# Mutations in a minibinder against a bacterial diguanylate cyclase

Target, a bacterial diguanylate cyclase: MTKAKVTVLIVDDSTTNLQVMAAILEQRYQVKAATSGEQCIAIATKHKPDLILLDVVMPDMDGFAVCRKLKSLPETKYIPIIFVTGRDEVNDEEQGLRLGAVDYITKPIRPLILSARVDTHITLKQQQDKLHELAMIDQLTGLTNRHYMLEVVGQKLARSRRHKTPLSILLIDIDHFKSINDTRGHLTGDLVLRQLGEFLKDQFRVEDSITRFGGEEFLVILEPCNEEQAIAKAEEIRKDIEKLQPANIDITVSIGVAQLSNRDLRFDQLIKRADKALYEAKGKGRNCTVLSSLPKAS

Starting binder: MSPASLEYFLIVYVLLRLLKRAEDPKLSPKERRETAKAIEENASFLAELIENSNLTPQERARITIEAIKAFEEWEKRQ

Here is the predicted structure of the unmutated complex.
């Protein structure tokens, strides 16, 4: 099992200061360096470091402006930032913390203090990420839960619109699941959900979003994916599930498919269209896929 | 490693890196002044640590050897 190496980005217009910080941190971390605010933003966006040490006083774009920019971007806003400040700059400390920095270090840099502060905030970030991950996972299936999906979906819609890439969703519901629980017991129903969750995890890329959206409902978000591709994937999955026999039971699913439209102002409008399609699939006798119509003009 | 031993290692390692940097003929006048200042600051940190810690001369020698080895490994990768 391979672990990603923890990366620290150090930012200072003085190459001597960068050498000092690198010497201290390279024993434990991969270190990337930037000599300007512009370079910092470019490296942070591309490499997504685990922590940024950011000097306040730099020509052109100072550390506060850099911090504001990083906090405004979804891909970098959660990276912990430690400011490096001059000795007598009390207002810089207060301003930095108000901008959302996690700590500060005063010059001249004392090596043990720098090392300890970086270690502390890396550890805290990792613990926070682990707790967030645990709170966002459905424990039965190992898929993400509804709460996590609703937290991240805005970013996915914004990315799709910014890059003008198609985004589609699949809303998948197990046919007659109540009957399975009623005839075989809830432990068997849980096994069906668990095995179906494992199957769905194997059918999609790591970057695809797969969520247990309700008790017997699963939501998949695909990007980039147009409606033709989404229907093809949905049919592939529906047929594979028919053969899967989770818990040695013949199981089918009904699937509602929708592609994000310019008329979908919020995610709940998109999900409503997929839900209508799913309801239609059930009305057609279940075990089928239905593509939603485009949203109605207001 | 104790906090004092780690601090000693880091200061010595930083000094080794800065002394190597000071040998670079391509440094600008600004970089030379900054390097000289950083050497002075870390030498002061080292003197303070030696005075205020319980590190024995044997411990300091051992840690210095470790820092030299780390510096030599870093040099090879440059």
């Amino acid at each position: 099992m391979t672990k990603a190496k923890v990366t620290v980005l150090i930012v200072d217009d003085s190459t001597t200061n960068l050498q000092v910080m690198a010497a201290i941190l390279e024993q434990r971390y991969q270190v990337k360096a930037a000599t300007s605010g512009e370079q910092c933003i470019a490296i942070a966006t591309k490499h997504k470091p685990d922590l940024i040490l950011l000097d306040v006083v730099m020509p052109d774009m100072d550390g506060f402006a850099v911090c504001r920019k990083l906090k405004s971007l979804p891909e970098t806003k959660y990276i912990p930032i430690i400011f490096v400040t001059g000795r007598d700059e009390v207002n810089d400390e207060e301003q930095g913390l108000r901008l959302g920095a996690v700590d500060y270090i005063t010059k001249p840099i004392r090596p043990l203090i720098l090392s300890a502060r970086v270690d502390t905030h890396i550890t805290l970030k990792q613990q926070q990420d682990k707790l967030h991950e645990l709170a966002m996972i459905d424990q039965l299936t190992g898929l993400t839960n509804r709460h996590y999906m609703l937290e991240v979906v805005g970013q996915k819609l914004a990315r799709s619109r910014r890059h003008k890439t198609p985004l589609s969703i699949l809303l998948i519901d197990i046919d007659h699941f109540k009957s399975i629980n009623d005839t075989r017991g809830h432990l068997t129903g849980d096994l069906v959900l668990r095995q179906l969750g494992e199957f769905l995890k194997d059918q999609f890329r790591v970057e695809d979003s797969i969520t247990r959206f309700g008790g017997e409902e699963f939501l998949v978000i695909l990007e980039p994916c147009n409606e033709e591709q989404a229907i093809a994937k949905a049919e592939e999955i529906r047929k594979d599930i028919e053969k899967l026999q989770p818990a040695n039971i013949d199981i089918t699913v009904s699937i509602g498919v929708a592609q994000l439209s310019n008329r979908d102002l919020r995610f709940d409008q998109l999900i409503k269209r997929a839900d209508k399609a799913l309801y239609e699939a059930k009305g057609k006798g279940r075990n089928c896929t239905v593509l939603s119509s485009l949203p109605k003009a207001s | 490693m104790s906090p004092a031993s780690l601090e000693y290692f880091l200061i010595v390692y930083v000094l080794l890196r800065l002394l190597k940097r000071a040998e670079d003929p391509k440094l600008s006048p600004k970089e030379r002044r900054e390097t000289a200042k950083a050497i002075e600051e870390n030498a002061s940190f080292l003197a303070e640590l030696i005075e205020n810690s319980n590190l024995t001369p044997q411990e300091r020698a051992r840690i210095t050897i470790e820092a030299i080895k780390a510096f030599e490994e870093w040099e090879k990768r440059q």

All structures and outcomes below were predicted by computer, and none was measured in a laboratory.

## Binder helices facing target T15, A23 and Q27

The starting binder was the first template, meaning the best design so far. Compared with it, R17->H, E31->Q and E41->F together produced about equivalent predicted binding, and were not kept. The template had no reliable placement on the target, whereas the mutant set binder H17 against target A23 and binder F41 against target P108. Binder Q31 only grazed target T15 and T16.

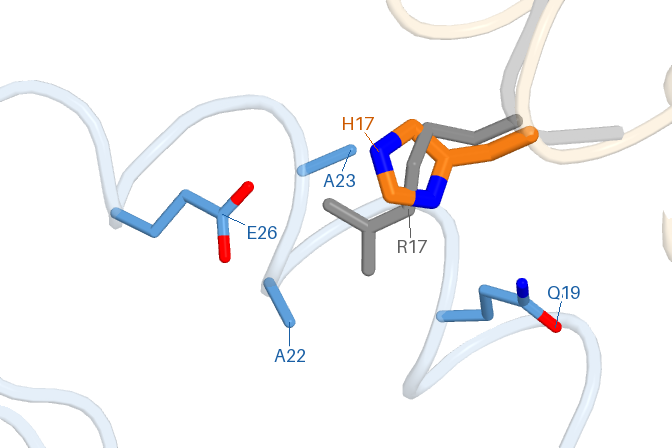
Binder R17->H near target Q19, A22, A23 and E26, with the old side chain in gray, the new one in orange and target residues in blue. Each close-up shows one of several predicted models, with close polar atoms joined by dashes; the text follows the consensus of the predictions, so the two can differ.

With L10->R and Y13->F in place, the binder was predicted to underperform the template. Helix 1 gained a positive charge and lost a hydroxyl, but neither design had a dependable docking position, so contacts could not explain the decline.

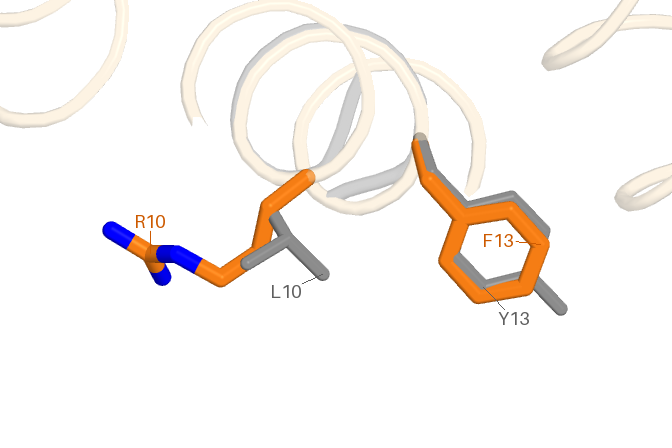
Binder L10->R and Y13->F, with the old binder laid onto the new pose.

The F9->Y, E31->Q mutant was expected to associate about as readily as the template, which was retained. Unlike the template, it showed defined contacts: binder Y9 lay against target Q27 and hydrogen-bonded to it, while binder Q31 hydrogen-bonded to target T15.

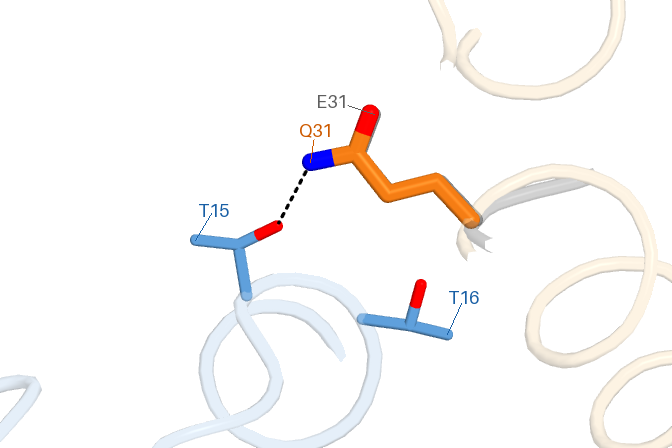
Binder E31->Q beside target T15 and T16.

The L10->F, K30->D mutant looked like a step backward in the prediction. It enlarged a nonpolar side chain on helix 1 and reversed a charge on helix 2. Its placement remained uncertain, leaving the cause unresolved.

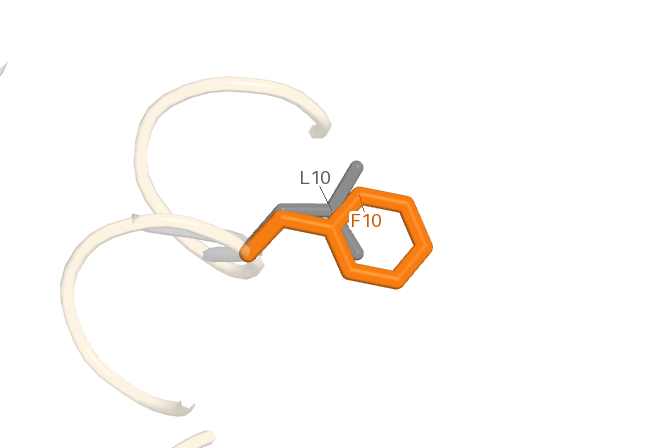
Binder L10->F, with the old binder superimposed on the new pose.

F9->Y and Q58->E produced tighter predicted binding than the template, and this mutant replaced it. The binder now had a defined position, with its Y9 again touching and hydrogen-bonding to target Q27. Tyrosine's hydroxyl offers a glutamine the polar partner that phenylalanine lacks. However, F9->Y had brought no gain alongside E31->Q, and binder E58 made no lasting target contact, so neither mutation could be credited alone.

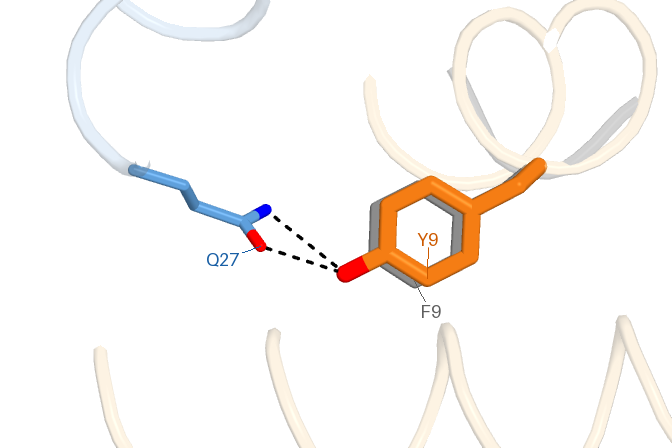
Binder F9->Y beside target Q27.

## Binder helix 1 along the target helix from T15 to Q27

With E7->D, Y13->L and R21->Y in place, the modelled binder appeared to match the template, which stayed unchanged. Binder D7 still met target L112, and binder position 13 exchanged target A23 for Q27. Binder Y21 kept the arginine's hydrogen bond to target T15 and contact with Q19 but lost T16. A new hydrogen bond from binder W74 to target E26 may have compensated.

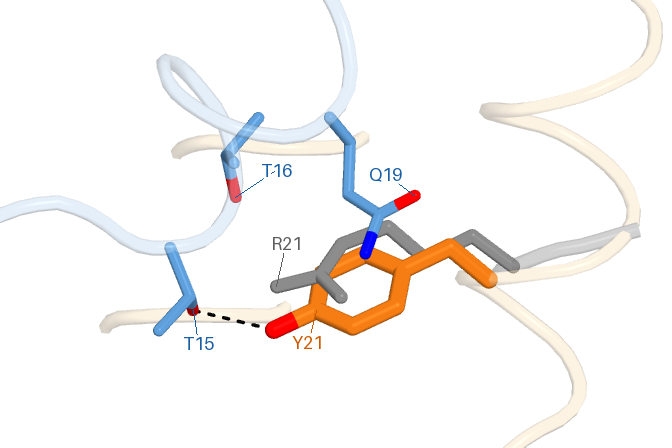
Binder R21->Y near target T15, T16 and Q19.

The Y13->Q, R17->N mutant was predicted to associate less readily than the template. Binder Y13 and R17 had both rested on target A23, and R17 had also formed a hydrogen bond with target Q19 and a salt bridge with E26. The mutant could not be placed reliably, perhaps because the smaller, neutral amides covered the alanine poorly.

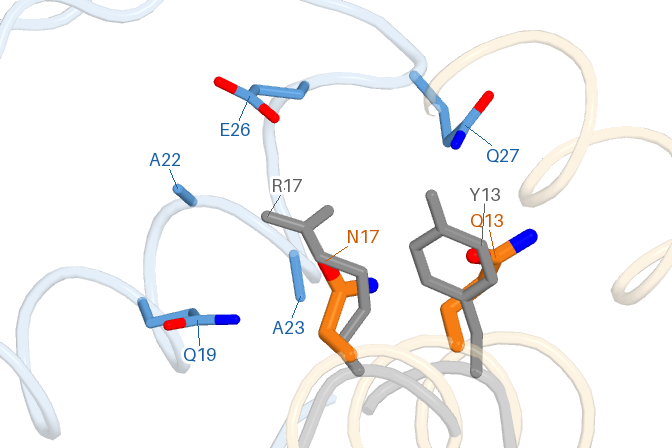
Binder R17->N and Y13->Q near target Q19, A22, A23, E26 and Q27.

The Y9->E, R17->N, N42->F mutant looked like a large step backward in predicted binding and had no settled position. It gave up the binder's Y9 ring at target Q27 as well as the R17 side chain, and added bulk where binder N42 had just brushed target P111. Any of these could have contributed.

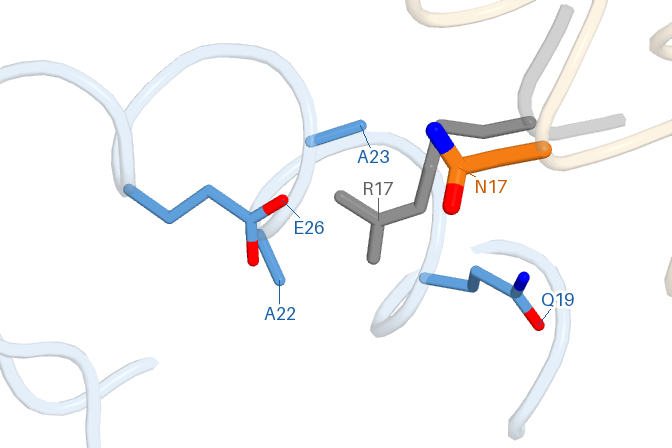
Binder R17->N near target Q19, A22, A23 and E26.

Y13->K and R17->H produced looser computed binding than the template, and the docking became uncertain. Both residues that had covered target A23 were again replaced. Because histidine had reached that alanine in the first mutant, the charged lysine was the likelier cause, although it was not tested alone.

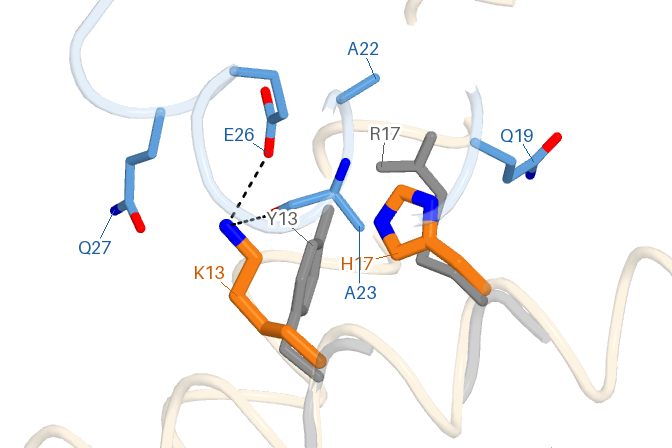
Binder R17->H and Y13->K near target Q19, A22, A23, E26 and Q27.

With E7->Q, V14->A and L18->N in place, the binder was predicted to fall far short of the template and lost its defined placement. Binder E7, V14 and L18 had touched target L112, I24 and V20, respectively. Shortening the valine and making the leucine polar probably removed hydrophobic cover from I24 and V20, which lie one turn apart on the target helix.

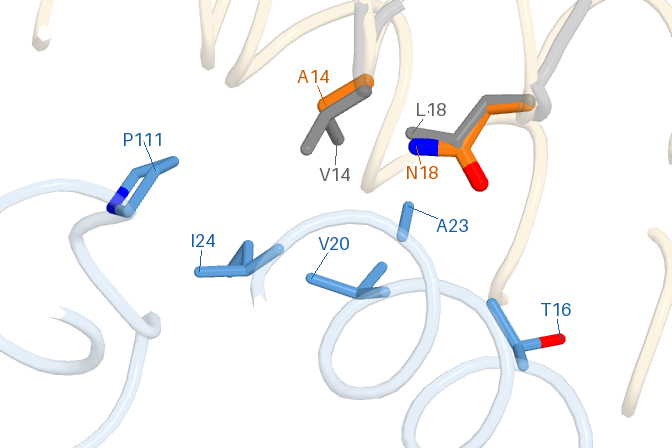
Binder V14->A and L18->N laid onto the earlier pose, near target T16, V20, A23, I24 and P111.

The L19->R mutant was predicted to associate far more readily than the template and was carried forward. The gain belonged to this single mutation, yet neither leucine nor arginine held a persistent contact with the target. The contacts therefore did not explain it, though an indirect effect on the binder's own helices was possible.

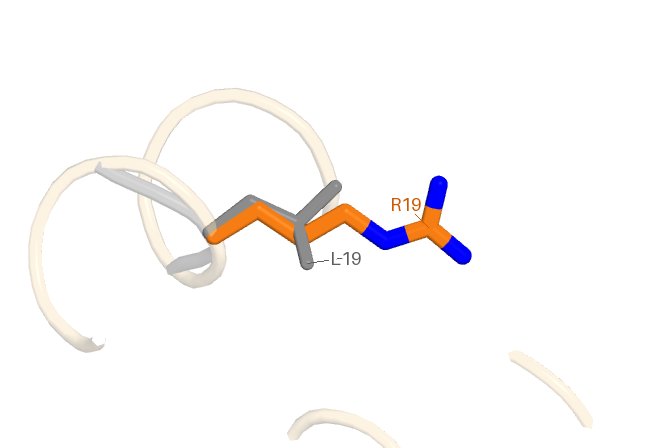
Close-up of binder L19->R.

The R17->H, E31->Q, I68->E mutant looked like an improvement in the prediction and became the template. Binder H17 stayed against target A23 without the arginine's salt bridge to E26. Binder Q31 preserved the hydrogen bond to target T15, and binder position 68 made no sustained contact before or after. Elsewhere, binder Y13 gained a hydrogen bond to target E26 and contact with Q27, and binder R21 gained a hydrogen bond to target Q19. The shorter histidine may have made room for these neighbours, but its effect was not isolated.

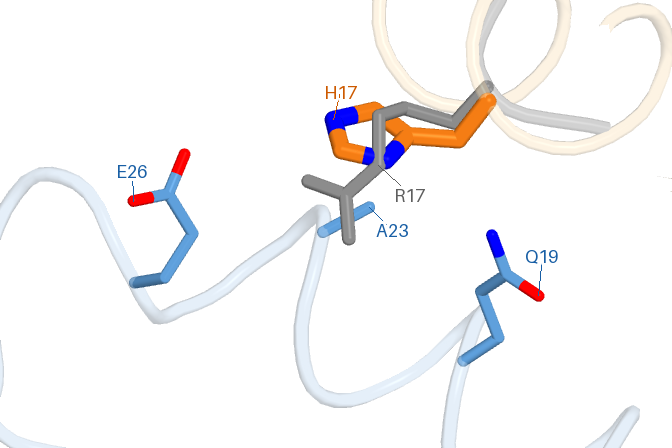
Binder R17->H near target Q19, A23 and E26.

## The target segment from P108 to L112, and target V20

E41->Y and F45->Y produced looser predicted binding than the template. Binder position 41 still touched target P108. Binder F45 had spanned target P108, I109, R110 and P111, whereas Y45 reached only R110 and P111. The tyrosine hydrogen-bonded to R110, but binder E48 lost its salt bridge to that arginine. The new bond apparently did not repay the lost packing and charge pairing, although Y41 may also have played a part.

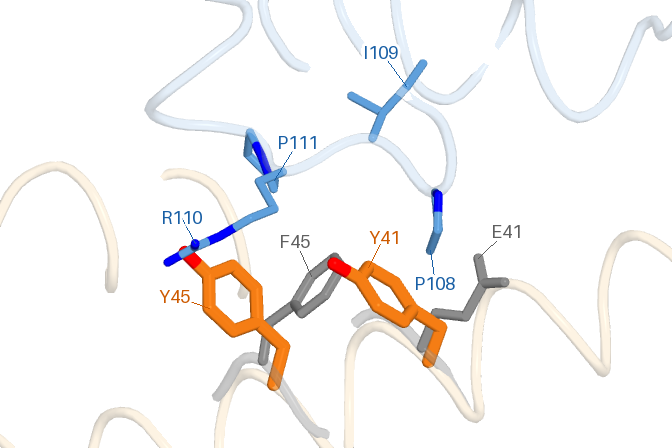
Binder F45->Y and E41->Y against target P108, I109, R110 and P111.

With E7->V and L18->A in place, the modelled binder underperformed the template by a wide margin and no longer docked dependably. Binder E7 had lain against target L112, and binder L18 against target V20. Both mutants that replaced L18 fared very poorly, suggesting that V20 needed a sizeable nonpolar partner, though both also altered position 7.

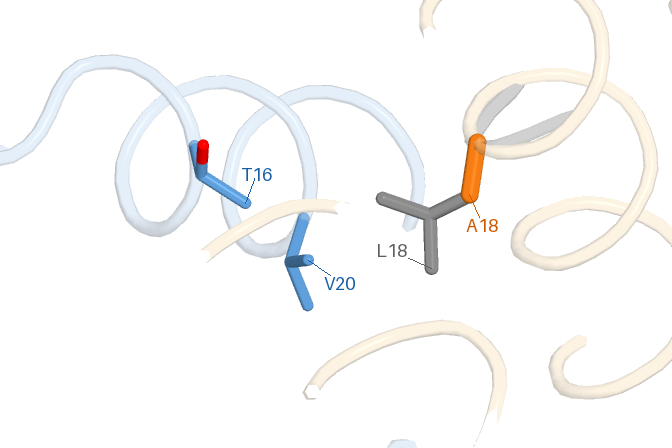
Binder L18->A laid onto the earlier pose, near target T16 and V20.

The E7->N, A43->E mutant was expected to associate about as readily as the template and was not adopted. Binder N7 maintained the contact with target L112, as aspartate had earlier, so a negative charge seemed dispensable there. Binder position 43 had no stable target contact in either design.

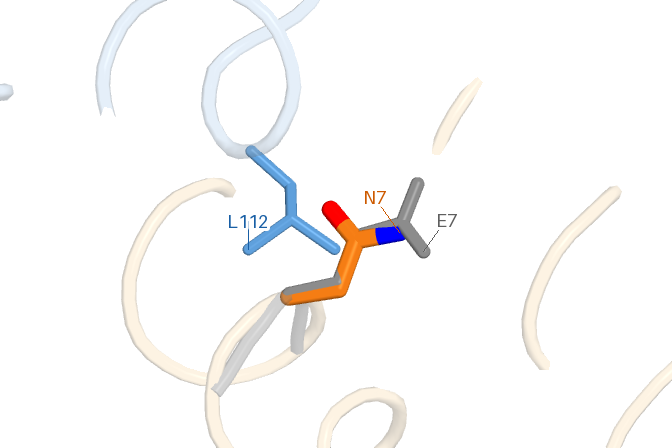
Binder E7->N beside target L112.

## The ends of the target helix at T15 and Q27

The Q31->E, A70->T mutant looked essentially neutral in the prediction, and the template stood. Binder position 31 hydrogen-bonded to target T15 with either side chain, and binder T70 met target Q27 more fully than alanine had. Binder W74 gained a hydrogen bond to target E26, while binder R77 lost its salt bridge there and binder Y13 lost contact with target Q27. These exchanges may have cancelled out.

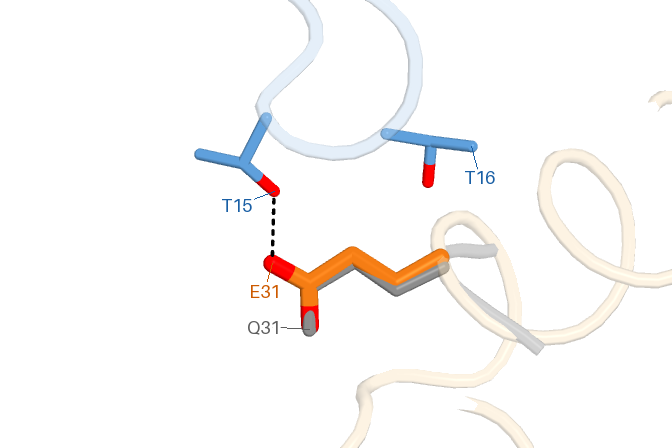
Binder Q31->E beside target T15 and T16.

## The whole interface

The best design carried F9->Y, R17->H, L19->R, E31->Q, Q58->E and I68->E. It was predicted to bind far better than the starting binder, with a confidently modelled interface.

Final binder: MSPASLEYYLIVYVLLHLRKRAEDPKLSPKQRRETAKAIEENASFLAELIENSNLTPEERARITIEAEKAFEEWEKRQ

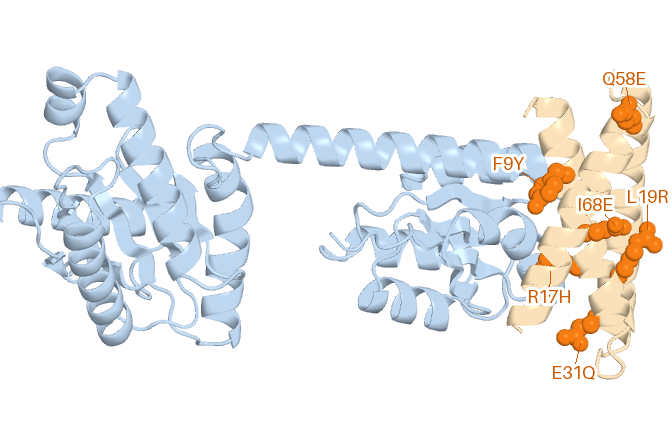
The final complex, with the target in pale blue, the binder in pale orange and side chains that differ from the start as orange spheres.

The predictions favored a nonpolar centre: binder V14 and L18 over target V20 and I24, binder L10 and I11 against target P111, binder L6 against target L112, and binder F45 across target P108 to P111. Beside it, they favored rings capable of hydrogen bonding, with binder Y9, Y13 and H17 lining target A23, E26 and Q27.

Polar side chains completed the modelled interface. Binder R21, Q31, E34 and T35 hydrogen-bonded to the target patch of S14, T15, T16 and Q19, while binder E48 and R77 paired with the opposite charges of target R110 and E26. Arginine was strongly favored over leucine at binder position 19 despite having no steady target partner, and binder positions 7 and 31 accepted similar polar residues.

Judging from combined mutations, the predictions argued against shrinking binder V14 or L18, replacing L10 with arginine or phenylalanine, trading Y9 or Y13 for nonaromatic polar side chains, and placing tyrosines at both 41 and 45.